User: The target is a DUF2958 domain-containing protein from Bacteroidales.

Target sequence: MTLLTKQIISKFEKHPIHSQDGKGMDAEVLVKYFNPCGSGTWLITEAEREGDDWCLFGYCHIHEWEWGYLMLSELASLRLPFGLTIERDIYTTKKYVRDFLPQDE

Starting minibinder: DLLAELLARGDSRLSPNGEAILVSVDGYVYVFLKDGRVYAVPAPQAVREFAAIARAVERIREASRNGRRYRRRNQ

Reply: Every structure, gain, loss and neutral result here is a computational estimate, not a measurement.

User: Up, down or flat: how do binder mutations p.Ala20Leu and p.Ala56Leu affect binding?

Reply: Sharply down, in the prediction. The alanines only graze the target, Ala20 at Pro36 and Cys37, Ala56 at Leu78. With leucines, no reliable complex emerges, perhaps because one or both lack room.

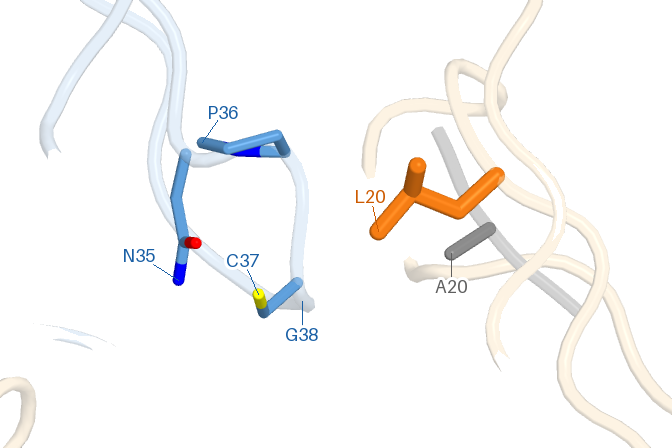
Mutation p.Ala20Leu (old side chain gray, new orange) beside target Pro36 and Cys37 (blue). Here and below, any dashes link polar atoms that lie close in one sampled model; some don't hold up in repeat predictions, and the text doesn't count them.

User: Characterise the effect of p.Pro16Thr with p.Asn17Gln.

Reply: Unfavourable: predicted binding suffers. In this binder loop, Thr16 loses proline's packing against target Gly38 and Ser39. Asn17 hydrogen-bonds to the target backbone at Asn35, Gly38 and Gly40, whereas the longer glutamine merely rests against Gly38.

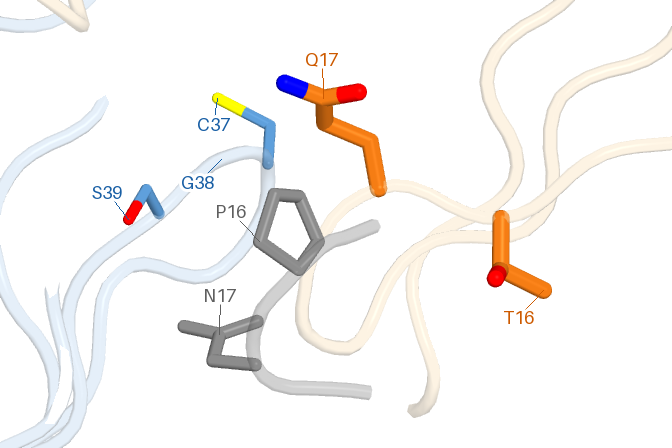
Mutations p.Pro16Thr and p.Asn17Gln near target Gly38 and Ser39, with the old binder overlaid on the new pose.

User: Would adopting p.Arg37Tyr and p.Tyr39Val improve the working design?

Reply: No, a large predicted setback. On the binder's fourth strand, Arg37 forms a salt bridge with target Glu87, and Tyr39 meets target Phe82. Without that charge and that packing ring, the candidate cannot be placed confidently.

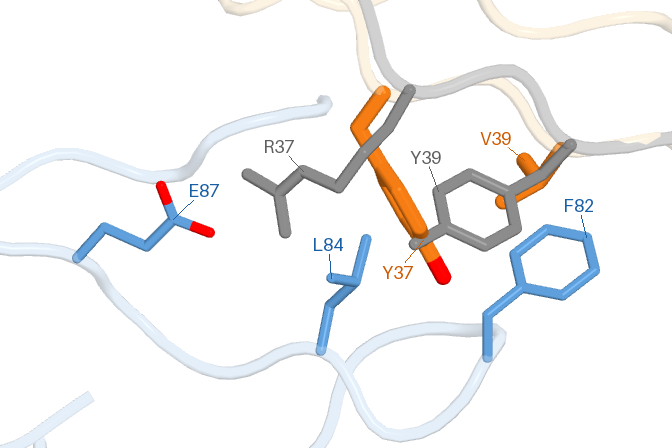
Mutations p.Arg37Tyr and p.Tyr39Val, overlaid on the earlier pose, near target Phe82 and Glu87.

User: How would you describe the impact of p.Glu58His?

Reply: Negative, most likely. Glu58, on the binder's second helix, hydrogen-bonds to target His63, which histidine hardly reaches. Binder Arg71 also loses its packing against target His18 and Tyr69.

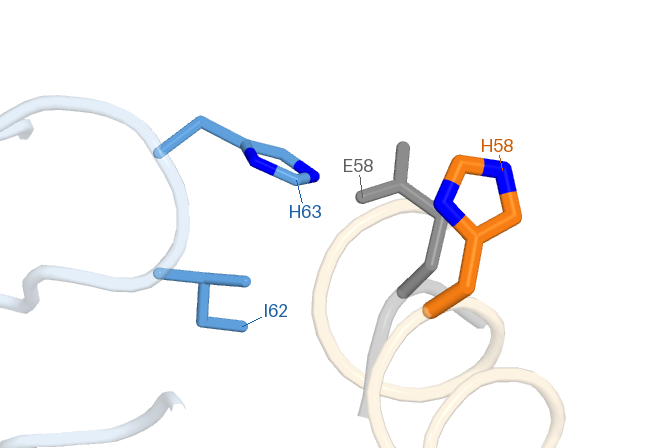
Mutation p.Glu58His beside target Ile62 and His63.

User: Following p.Tyr39Lys and p.Phe50Val, how does the candidate compare with the working design?

Reply: It is predicted to bind far worse. Binder Tyr39 and Phe50 cover target Phe82 and Pro81, respectively. A charged and a smaller replacement probably suit this nonpolar patch poorly, and no dependable pose remains.

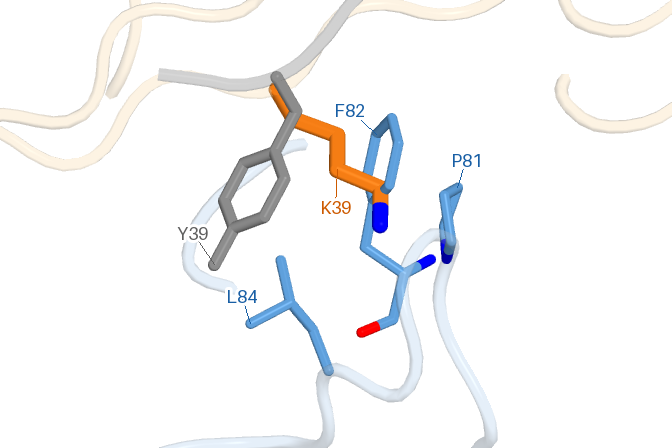
Mutation p.Tyr39Lys, overlaid on the earlier pose, near target Pro81 and Phe82.

User: Explain briefly how p.Asn17Thr with p.Phe50Leu changes binding.

Reply: It erodes predicted binding. Threonine keeps the hydrogen bond to target Asn35's backbone but loses those to Gly38 and Gly40. Leucine meets target Cys37 instead of Pro81. Either change could be responsible.

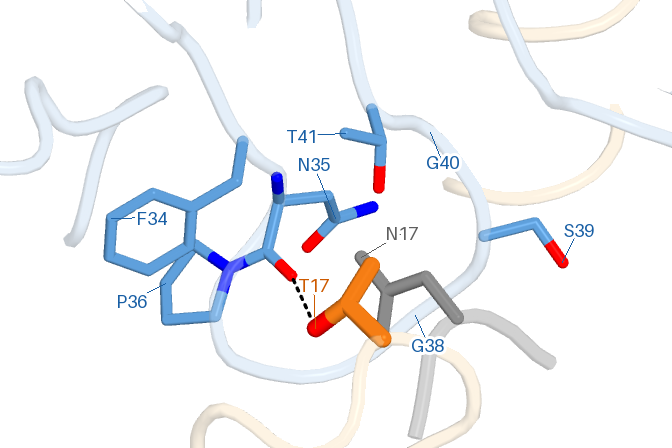
Mutation p.Asn17Thr beside target Asn35, Gly38 and Gly40.

User: Up, down or flat for p.Val57Ser with p.Arg71Tyr?

Reply: Far down, as modelled. Binder Val57 nestles against target Ser39, Trp42 and Ile62, while Arg71 hydrogen-bonds to target His18 and Tyr69. Small, polar serine may fit the largely hydrophobic site badly, but the candidate's placement is uncertain and neither mutation is isolated.

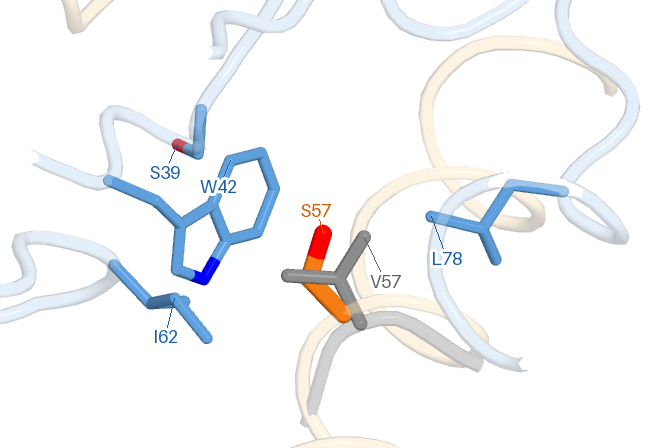
Mutation p.Val57Ser beside target Ser39, Trp42 and Ile62.

User: Characterise the effect of p.Ala20Lys with p.Ala40Ile.

Reply: Very unfavourable: predicted binding suffers greatly, with no convincing complex. Lysine may crowd target Pro36 and Cys37, which alanine just brushes. Binder Ala40 has no stable target contact, so isoleucine might instead disturb the fold.

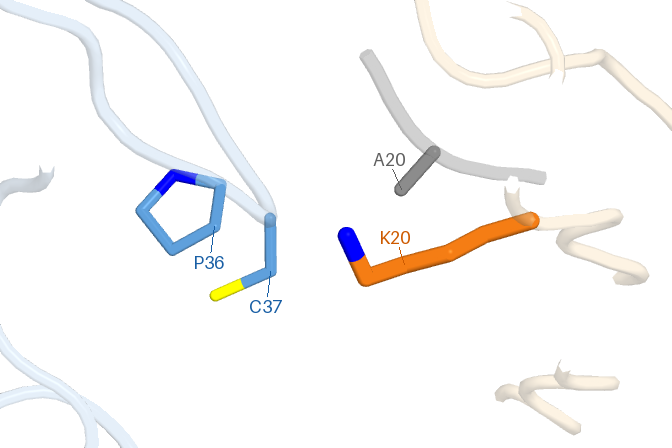
Mutation p.Ala20Lys, overlaid on the earlier pose, near target Pro36 and Cys37.

User: Would switching to p.Glu19Pro be an improvement?

Reply: No, a predicted setback. Proline keeps contact with target Pro36 but loses glutamate's salt bridge to Lys32 and packing against Phe34. Binder Pro16 and Asn17 also lose contacts, suggesting a distorted loop.

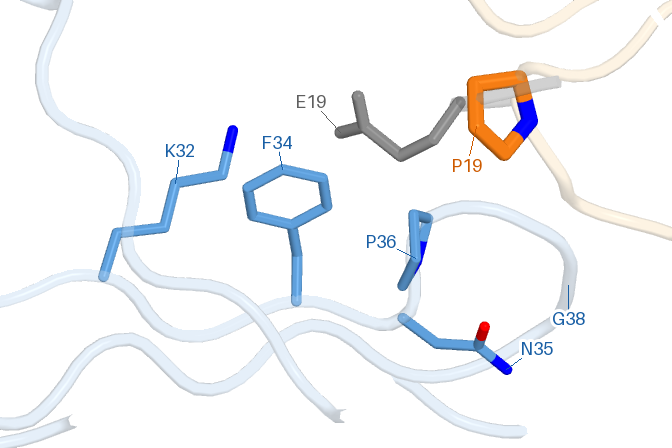
Mutation p.Glu19Pro beside target Lys32, Phe34 and Pro36.

User: What is the impact of p.Asp1Ser with p.Arg61Gln?

Reply: Positive, most likely, and both enter the working design. Binder Gln61 trades arginine's salt bridge with target Glu66 for a hydrogen bond and packing, keeping Ile62 but leaving His63. Binder Arg68 gains contact with target Tyr69. Neither residue at binder position 1 steadily engages the target, though a contribution cannot be excluded.

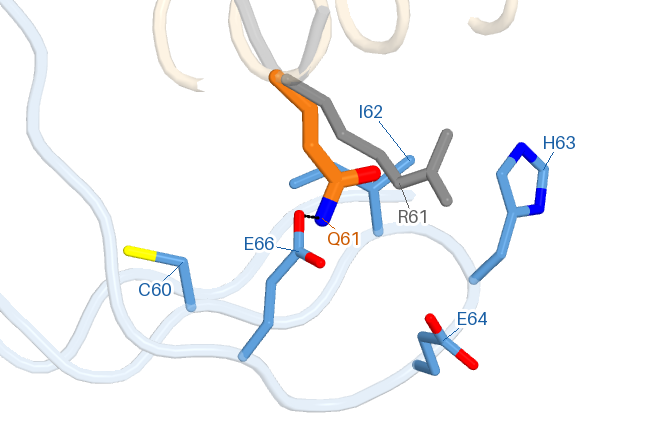
Mutation p.Arg61Gln beside target Ile62, His63 and Glu66.

User: Following p.Pro16Ala and p.Val41Met, how does the candidate compare?

Reply: It is expected to bind comparably, so neither is kept. Alanine retains target Ser39 but loses Gly38, while methionine meets target Phe82 as valine does. Both positions seem to tolerate some nonpolar variation.

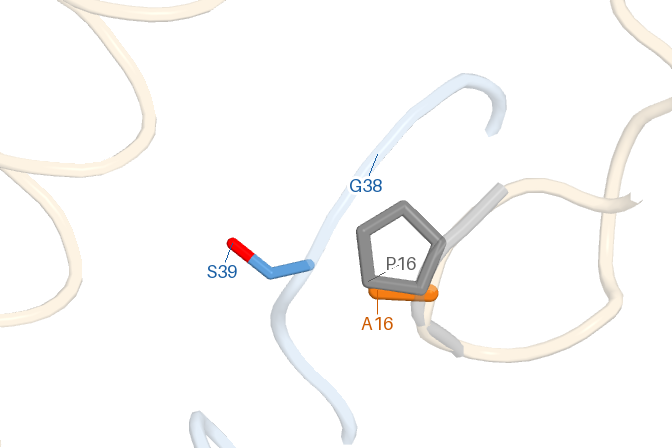
Mutation p.Pro16Ala beside target Gly38 and Ser39.

User: How does p.Val57Phe change binding?

Reply: It boosts predicted binding and joins the working design. The ring keeps valine's contacts with target Ser39, Trp42 and Ile62 and also reaches Leu78, plausibly filling the hydrophobic site better. Elsewhere, binder Leu22 and Glu49 gain contacts with target Phe82.

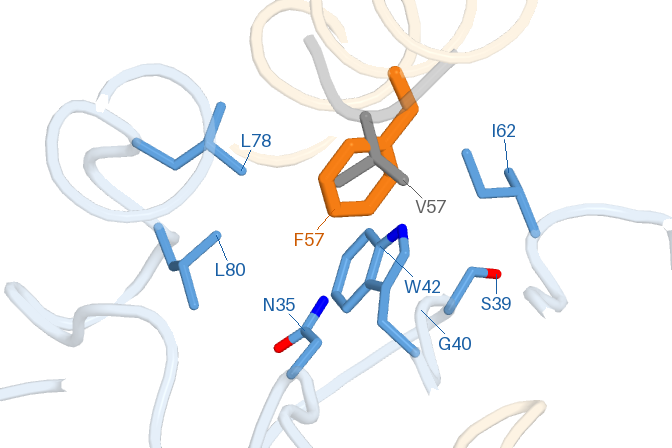
Mutation p.Val57Phe among target Trp42, Ile62 and Leu78.

User: Up, down or flat for p.Tyr39Phe with p.Phe50Ile?

Reply: Steeply down, by prediction. Binder Phe39 retains tyrosine's contacts with target Phe82 and Leu84, but Ile50 only skims target Pro81, where phenylalanine covers both Pro81 and Phe82. That lost packing may matter, as may the missing hydroxyl or binder Asp35 approaching the like-charged target Glu87.

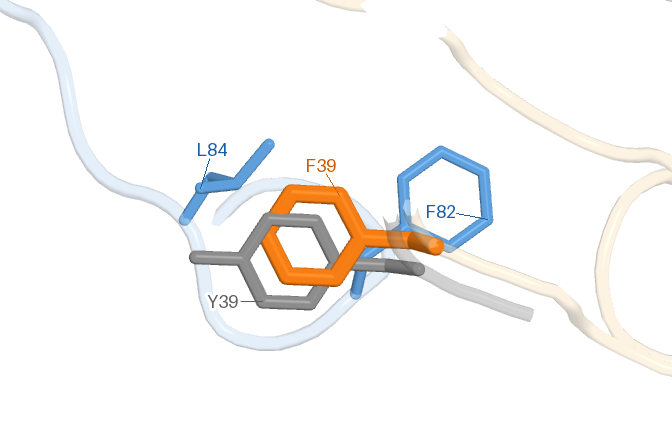
Mutation p.Tyr39Phe beside target Phe82 and Leu84.

User: Characterise the effect of p.Ile53Ser with p.Phe57Leu.

Reply: Favourable: computed binding improves, and both are carried forward. On the second helix, Ser53 keeps target Leu80 but gives up Leu78 and Pro81. Binder Leu57 keeps target Ser39, Trp42 and Ile62 but also leaves Leu78. These reduced contacts do not explain the gain.

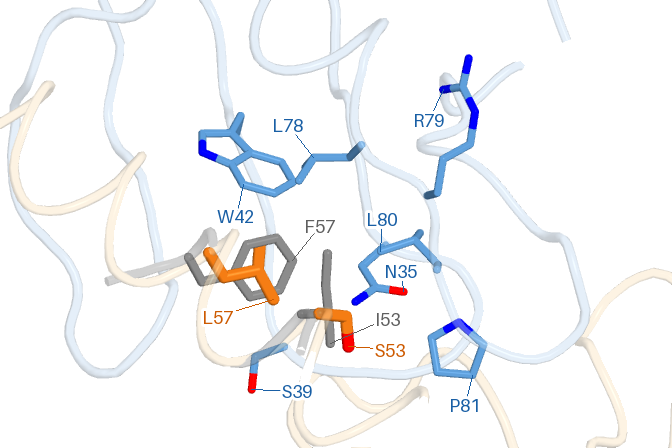
Mutations p.Ile53Ser and p.Phe57Leu near target Trp42, Leu78 and Leu80.

User: Would p.Tyr30Val with p.Glu58Gln improve the working design?

Reply: No, the predicted change is lateral, and neither is kept. Binder Tyr30 only brushes target Phe82, and valine makes no lasting contact. Binder Glu58 by now scarcely reaches target His63, and glutamine behaves alike, so there is probably little to lose.

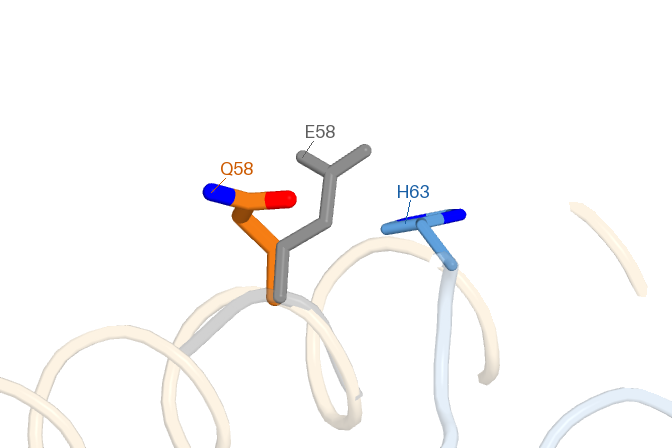
Mutation p.Glu58Gln beside target His63.

User: How would you describe the impact of p.Asp35Tyr with p.Gln75Tyr?

Reply: Negative, most likely. Binder Tyr35 turns a glancing loop contact into packing against target Ile90 and Tyr91, while terminal Tyr75 loses glutamine's faint contacts. Binder Leu22 and Val29 leave target Phe82, which may help outweigh the new packing.

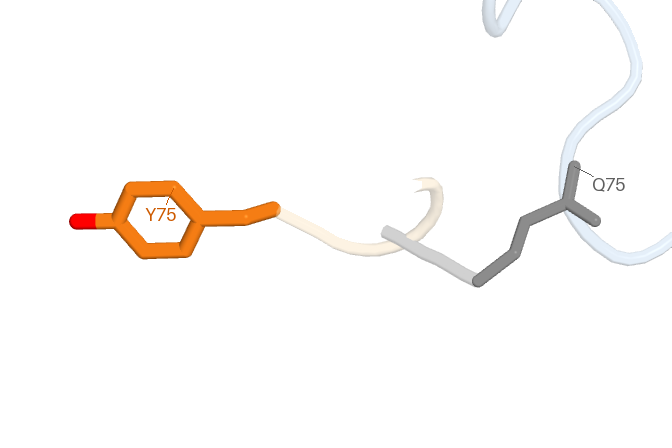
Mutation p.Gln75Tyr, with the old binder overlaid on the new pose and no target residue close enough to draw.

User: Following p.Glu19Asp and p.Leu57Phe, how does the candidate compare?

Reply: It is predicted to bind worse. Phenylalanine leaves target Ser39 but adds Asn35, Leu78, Leu80 and Ile86. The shorter aspartate loses the salt bridge to target Lys32 and packing against Phe34 and Pro36. Since Phe57 helps in an earlier candidate, Asp19 is the likelier cause, though the surroundings differ.

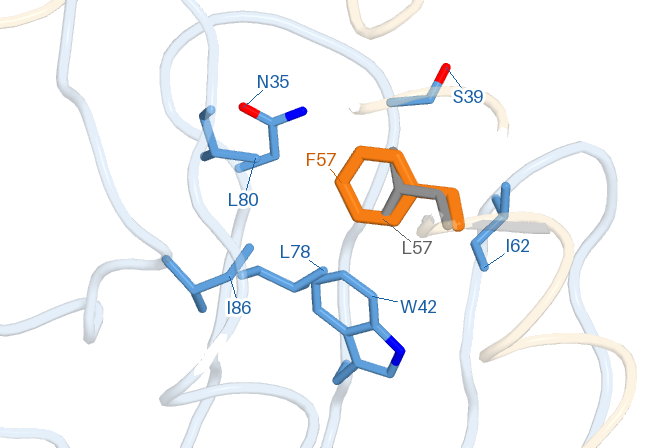
Mutation p.Leu57Phe among target Trp42, Leu78, Leu80 and Ile86.

User: Which design is best overall?

Reply: The one carrying p.Asp1Ser, p.Ile53Ser, p.Val57Leu and p.Arg61Gln, with a confidently modelled interface and far better predicted binding than the start.

Its sequence: SLLAELLARGDSRLSPNGEAILVSVDGYVYVFLKDGRVYAVPAPQAVREFAASARALERIQEASRNGRRYRRRNQ

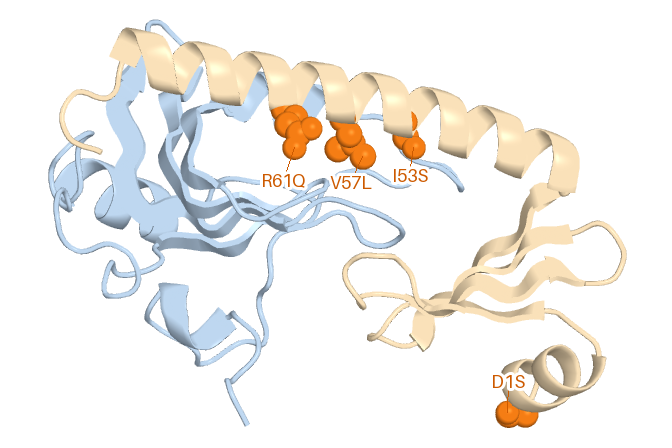
The whole complex, with the target pale blue, the binder pale orange and side chains differing from the start as orange spheres.

User: What does this target want from a binder?

Reply: The predictions favor aromatic Tyr39 and Phe50, supported by nonpolar strand residues, around target Pro81, Phe82 and Leu84. In the binder loop, they favor Asn17 for backbone hydrogen bonds and Glu19 for reaching target Lys32, while strand residue Arg37 pairs with target Glu87.

Along the binder helix, they favor hydrophobic leucine or phenylalanine at 57 against target Trp42 and Ile62. Small Ser53 and neutral, polar Gln61 also fit, although each appears only in a paired change.

They argue against bulk at binder position 20, changing side-chain length at 17 or 19, and removing the ring at 39 or 50, with most of that evidence also coming from pairs.